# Substitutions in a minibinder against a Flavobacteriales TIR domain-containing protein

The target was a TIR domain-containing protein from Flavobacteriales.

Target sequence: MSLITKDLLSRVTNYRKVNFSKELDTPEILNESFSINKKYDIFLSHSYLDKDEIASLKIYLEDFGFSVYIDWIEDYQLNRNSVTKETAKIIKYRMQNCKSLVYAFSRNSSLSKWMPWELGYFDGYKGLVAVLPISDYESDNFSGSEYLGIYPYITQNKIEGTDNYKLWIRENLNKYVMMDYWLTGTDPILRI

Starting minibinder: GEEDDDEFYEHMKRSMKAIDLFYKFSVKQKKKVLKSLPKEKVDEDVSDDEIDGMDEEELIHLFLRLFIRYQKVMAEAVEEVANQ

In silico complex, binder last:
């Protein structure tokens, strides 16, 4: 079992920034399907991570084959500080069109007023919720995330006997499922 | 529909306000909210003595855990303390 670390995300960012700068410097036609009905695997909620960390996390999750919604990337005009009835409708439809909510946080994240509401909405509506702790180091402690202890958490591990990493949804060290299967409705499985 | 959208908006506004108020409450006010919860509506096994022993971070964490599941009840409790 291995937590996703800030160092891991930083390495993803450095590699992708080189490639992103190339694409951003020569953007082709932006085929913006600003379709409110676009489907995503993951609604990525976060506790005030900086833009680079959030962008790195999106790339990281996409490298595992998951589509990821982040409001300030996908809906640039959305302002969470000044939500109107019209923009609330956008938030609602985006949440309804994601298979899951993943809440990403780190030890030093400021408290979000959006997180408890987003989690509660997803719990009542869809039921697929997991947390993604971002650790400073592998030995980093989760005690500051006890209020999220009712949710499974995301780790990365190799498939046994390979160099292929997967994301895993864990309730504990012995109860887990590959994220690909979790997104299709398979609960974490006790493995003794 | 439009009625569902209006309910979503009003619920979201109420929740954001309640969470923001709780974060700004004193330790004494935070404890008052958490001790005032109706046991028949909130399935949580935390005693008043345990709440009294919590520091501010622990109080916030308990509130958030309960808010996720019992949003209406928690918002009402925060509003009640805010009006005192």
């Amino acid at each position: 079992m291995s937590l996703i670390t800030k160092d891991l995300l930083s390495r993803v960012t450095n590699y992708r920034k080189v490639n992103f700068s190339k694409e951003l410097d020569t953007p082709e036609i932006l085929n913006e399907s600003f379709s409110i009905n676009k489907k995503y695997d993951i609604f990525l909620s976060h506790s005030y991570l900086d833009k680079d960390e959030i962008a790195s996390l999106k790339i990281y999750l996409e490298d595992f084959g998951f589509s990821v919604y982040i409001d300030w990337i996908e809906d640039y005009q959305l302002n969470r500080n000044s939500v109107t009835k019209e923009t609330a409708k956008i938030i609602k439809y985006r949440m309804q069109n994601c298979k899951s909510l993943v809440y990403a946080f780190s030890r030093n994240s400021s408290l979000s007023k959006w997180m408890p509401w987003e989690l509660g909405y997803f719990d009542g509506y869809k039921g697929l919720v997991a947390v993604l702790p971002i650790s400073d180091y592998e030995s980093d402690n989760f005690s500051g995330s006890e209020y999220l202890g009712i949710y499974p958490y995301i780790t990365q591990n190799k498939i046994e006997g390979t160099d292929n990493y997967k994301l895993w949804i864990r309730e504990n060290l012995n109860k887990y499922v590959m994220m690909d299967y979790w997104l299709t409705g398979t609960d974490p499985i006790l493995r003794i | 529909g439009e009625e569902d959208d209006d309910e979503f908006y009003e619920h979201m506004k109420r929740s954001m306000k309640a969470i923001d108020l709780f974060y700004k409450f004193s330790v004494k006010q935070k404890k008052k909210v958490l001790k005032s919860l109706p046991k028949e509506k909130v399935d949580e096994d935390v005693s008043d003595d345990e709440i009294d022993g919590m520091d501010e971070e622990e109080l916030i964490h308990l509130f958030l855990r309960l808010f996720i599941r019992y949003q209406k009840v928690m918002a009402e409790a925060v509003e009640e303390v805010a009006n005192q």

All structures and changes in binding described here came from computation, not from measurement.

Step 1. L64→M, in the binder's fourth helix, made no appreciable difference in silico. Leucine had rested against the target's P116 and Y147, whereas methionine reached only P116. A flexible hydrophobic side chain seemed an adequate stand-in but offered no advantage, and the starting design remained the template.

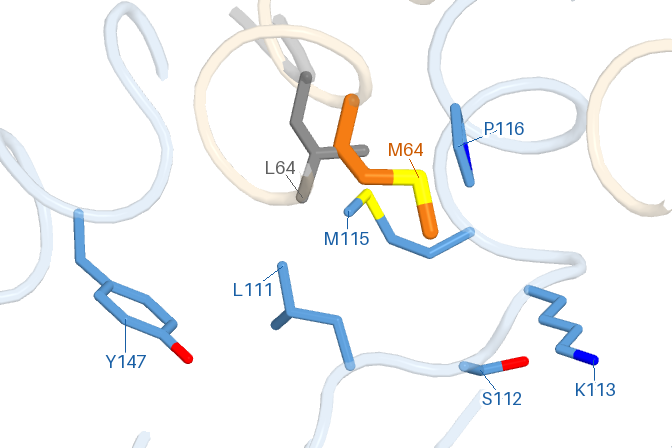
L64→M near the target's P116 and Y147, with the old side chain in gray, the new one in orange and target residues in blue. Each close-up shows one of several predicted models, with close polar atoms joined by dashes; some don't hold up in repeat predictions, and the text doesn't count them.

Step 2. F8→Q, in the first helix, brought a large predicted loss. The phenylalanine ring had nestled among the target's A88, K92, W117 and Y121, and with glutamine the binder could no longer be placed on the target with confidence. A polar amide is probably a poor replacement for a ring that packs against aromatic neighbours and the hydrocarbon stem of a lysine. F8 stayed.

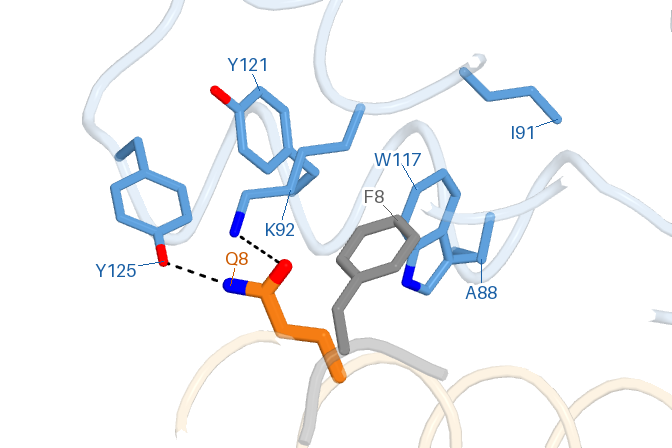
F8→Q with the target's A88, K92, W117 and Y121.

Step 3. M16→L outperformed the template in silico. Both side chains lay against the target's K113, W114 and W117, so the list of partners did not explain the gain, though a less flexible hydrophobic residue may suit this patch. Elsewhere, binder I19 reached W117 and binder Y23 formed a hydrogen bond to the backbone of target S110, while binder H11 lost its hydrogen bond to W117. L16 was carried forward.

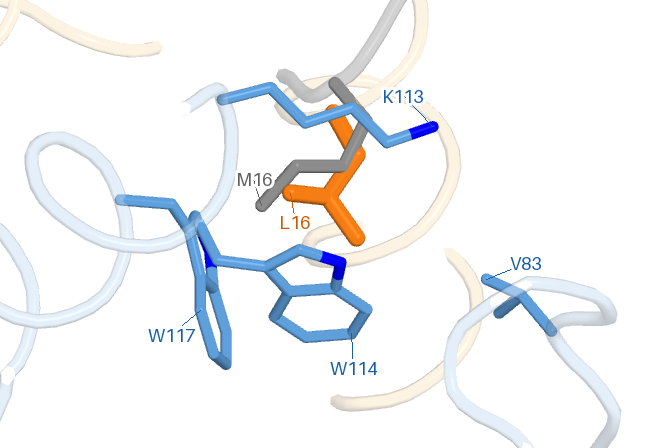
M16→L beside the target's K113, W114 and W117.

Step 4. With S15→E, the design was expected to be a stronger binder. Serine, in the first helix, had simply touched the target's W117; glutamate kept that contact and added a hydrogen bond. Its longer side chain can lie along a tryptophan and accept a bond from the ring NH, a plausible source of the gain. Binder F67 also came into contact with W117. E15 joined the template.

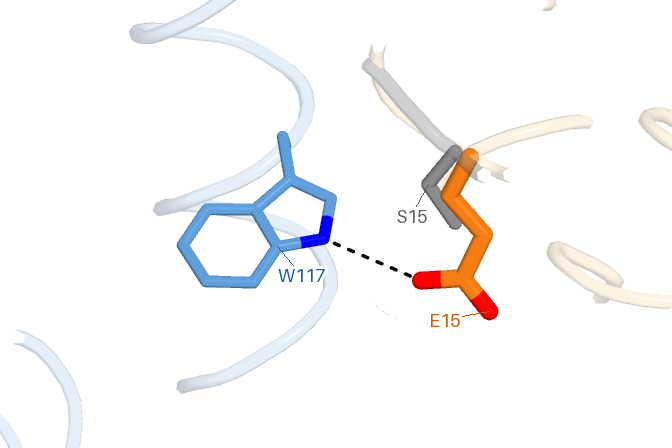
S15→E next to the target's W117.

Step 5. Y23→M ranked lower than the template. From the first helix, tyrosine had covered the target's loop residues L111 and S112 and hydrogen-bonded to the S112 backbone. Methionine, with neither a ring nor a hydroxyl, made no lasting contact with the target, which likely accounted for the drop. Y23 was retained.

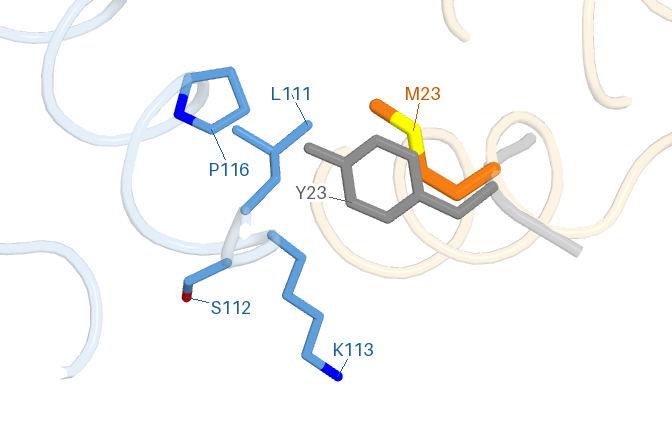
Y23→M with the target's L111, S112 and K113.

Step 6. L16→I + Q71→M produced a predicted gain. Isoleucine kept leucine's partners on the target, K113, W114 and W117. In the binder's fifth helix, glutamine had touched target G120 and hydrogen-bonded to its backbone; methionine gave up that bond but packed against both G120 and W117. More nonpolar cover for the tryptophan may have helped, but neither substitution was tested alone, so the credit could not be assigned. Both entered the template.

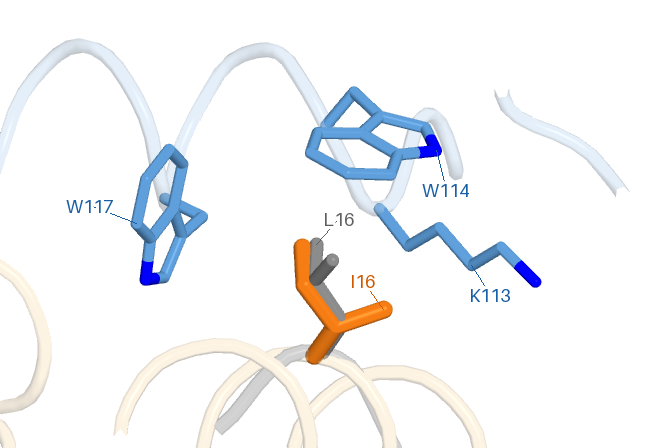
L16→I, one of this step's two substitutions, beside the target's K113, W114 and W117.

Step 7. L64→F underperformed in silico. Phenylalanine met the same target residues as leucine, P116 and Y147, leaving no obvious explanation in the contacts. Since methionine had been tolerated here, the bulk and rigidity of a ring may have been the difficulty. The template kept L64.

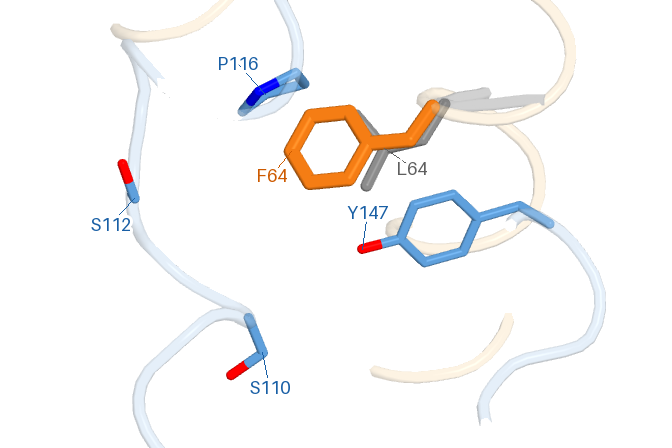
L64→F near the target's P116 and Y147.

Step 8. L64→Y scored below the template. Tyrosine preserved the packing on the target's P116 and Y147, and also touched S110 and hydrogen-bonded to its backbone. However, binder Y23 lost its contacts with target S112 and K113, including its backbone hydrogen bond. The new ring may have gained its foothold at Y23's expense, and it was not adopted.

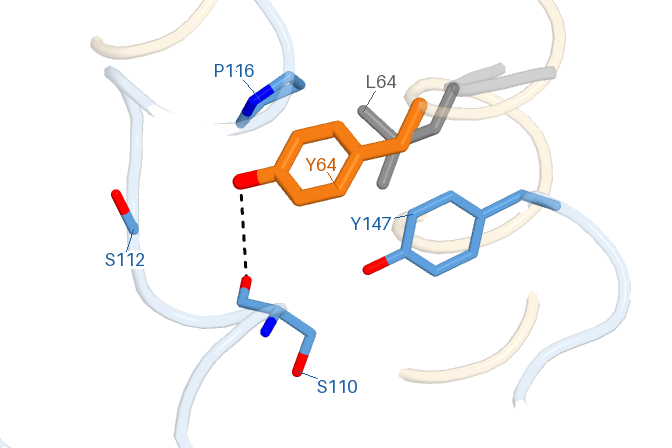
L64→Y with the target's S110, S112, P116 and Y147.

Step 9. After E15→I, the design was expected to be a much weaker binder. Isoleucine still touched the target's W117 but could not hydrogen-bond to it, and the nearby binder residues I16 and I19 both lost contact with that tryptophan. The missing bond probably mattered, and a side chain branched so close to the backbone may also have disturbed the surrounding packing. E15 remained.

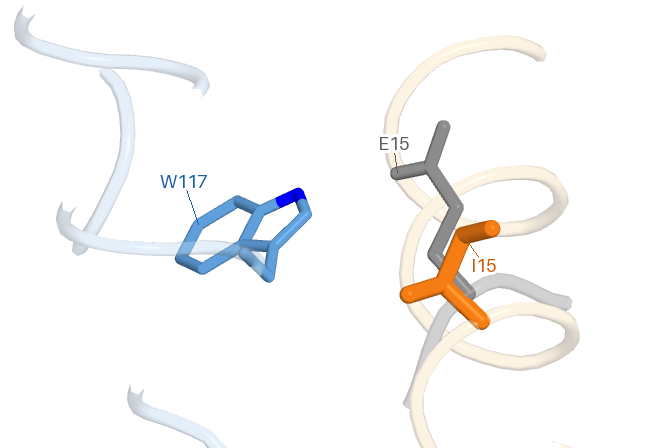
E15→I next to the target's W117.

Step 10. A predicted loss followed R65→F + M71→A. Arginine, in the fourth helix, had formed a salt bridge with the target's E146 while leaning on Y147; phenylalanine kept only the Y147 contact. Alanine was too short to maintain methionine's packing on target W117 and G120. Either the lost charge pair or the lost packing could have been responsible, and both substitutions were dropped.

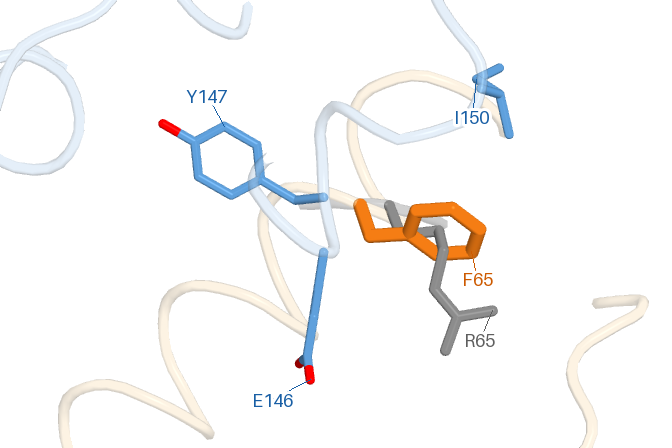
R65→F, one of this step's two substitutions, with the target's E146 and Y147.

Step 11. D6→E ranked about level with the template. Aspartate, near the start of the first helix, had only grazed the target's K85, while the longer glutamate packed against it and formed a salt bridge. Such pairs often contribute little when exposed to water, which may have been the case here. D6 was kept.

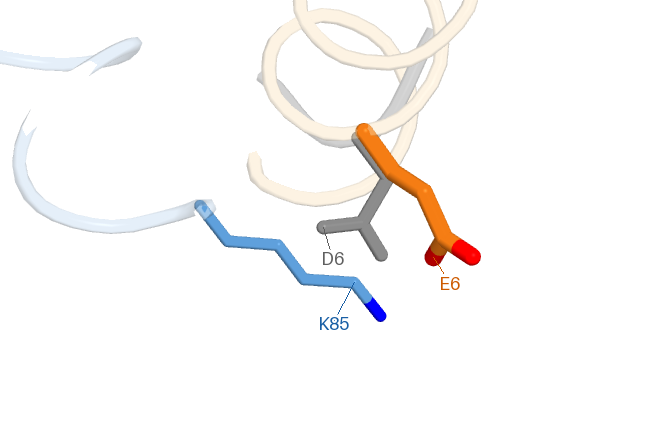
D6→E beside the target's K85.

Step 12. E15→Q + I60→K left predicted binding essentially unchanged. Glutamine reproduced glutamate's packing and hydrogen bond with the target's W117. In the fourth helix, isoleucine had scarcely reached target L111, and lysine instead hydrogen-bonded to the backbone of S110, while binder Y23 lost touch with L111. The result suggested that position 15 needed a hydrogen-bonding group more than a charge, although the two substitutions could have offset each other. Neither was carried forward.

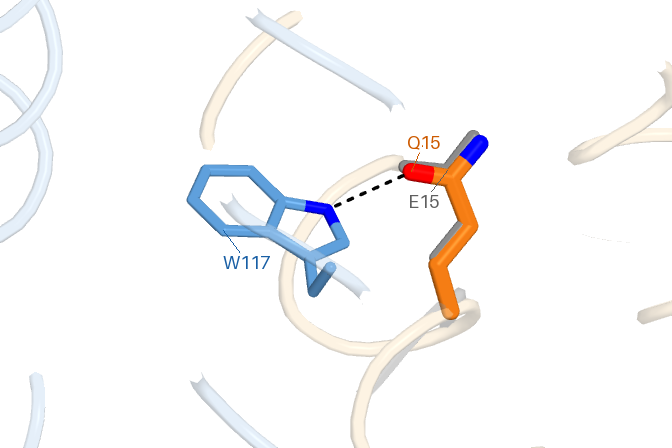
E15→Q, one of this step's two substitutions, next to the target's W117.

Step 13. I16→T + I68→S scored far below the template. Threonine still contacted the target's K113, W114 and W117, but placed a hydroxyl where isoleucine had offered hydrocarbon. In the fourth helix, serine exchanged I68's packing on target L119, G120 and Y147 for a hydrogen bond to Y151. Binder F67 also slipped off W117. Reduced hydrophobic contact was the likely cause, though each position's share was unknown. Both isoleucines stayed.

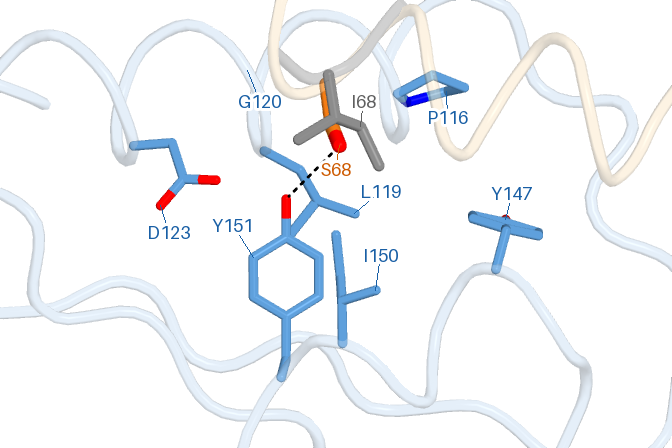
I68→S, one of this step's two substitutions, among the target's L119, G120, Y147 and Y151.

Step 14. Y23→V underperformed the template in silico. Tyrosine had spanned the target's L111, S112 and K113 and bonded to the S112 backbone, whereas valine held no consistent contact. Together with the methionine result, this implied that hydrophobicity alone was insufficient and that tyrosine's ring, its hydroxyl or both were important. Y23 was kept.

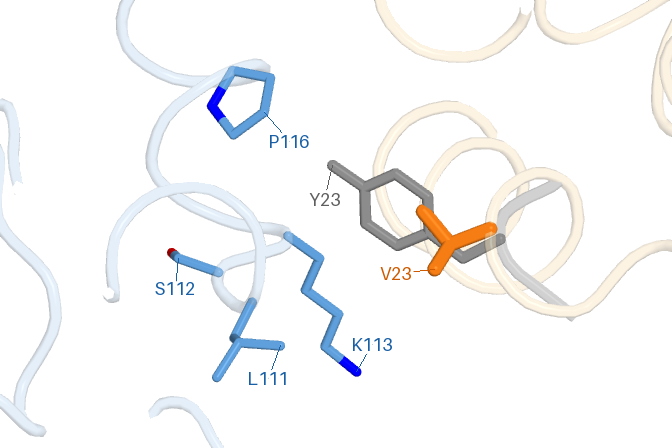
Y23→V with the target's L111, S112 and K113.

Step 15. D5→A + F67→S led to a large predicted loss. In the first helix, alanine still touched the target's K89 but forfeited aspartate's salt bridge to K92. In the fourth, serine left no stable contact where phenylalanine had packed on target W117. A new salt bridge between binder R69 and target D123 evidently did not compensate. The two substitutions' effects could not be separated, and the template was unchanged.

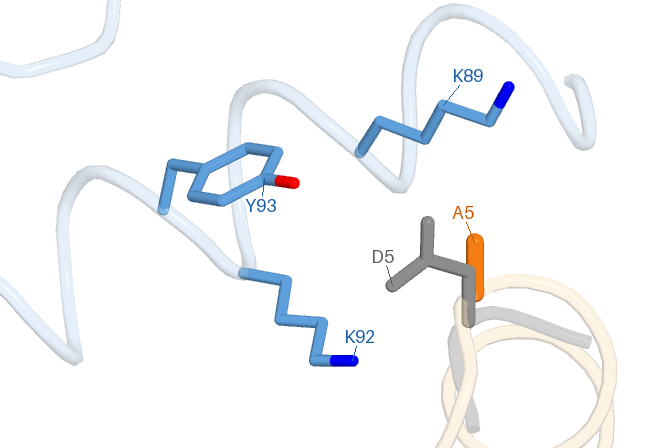
D5→A, one of this step's two substitutions, near the target's K89 and K92.

The best design overall was the template from step 6, which differed from the start by S15→E + M16→I + Q71→M. It ranked far higher than the starting design, and its interface was predicted with confidence.

Final minibinder: GEEDDDEFYEHMKREIKAIDLFYKFSVKQKKKVLKSLPKEKVDEDVSDDEIDGMDEEELIHLFLRLFIRYMKVMAEAVEEVANQ

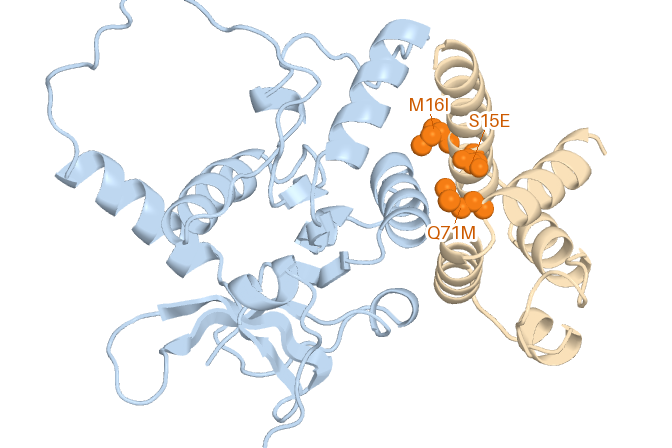
The final complex, with the target in pale blue, the binder in pale orange and the side chains that differ from the start as orange spheres.

The predictions favored a binder that surrounded the target's W117 with hydrophobic side chains, supplied here by F8, M12, I16, I19, F67 and M71, plus a hydrogen-bonding partner at position 15, glutamate or possibly glutamine. Single substitutions supported the ring at binder position 8, leucine over methionine at 16, tyrosine at 23 against the target's L111–K113 stretch, and leucine or methionine at 64 against target P116. Support for binder I16, F67, I68 and M71, and for the salt bridges from D5 to target K92 and R65 to target E146, came only from paired substitutions.

The changes to avoid, by these predictions, were glutamine at binder position 8, isoleucine at 15, aliphatic replacements for Y23, aromatic rings at 64 and, less certainly, small or polar residues at 16, 67, 68 and 71. An added hydrogen bond or salt bridge was no guarantee of a predicted gain, particularly when existing packing was lost along the way.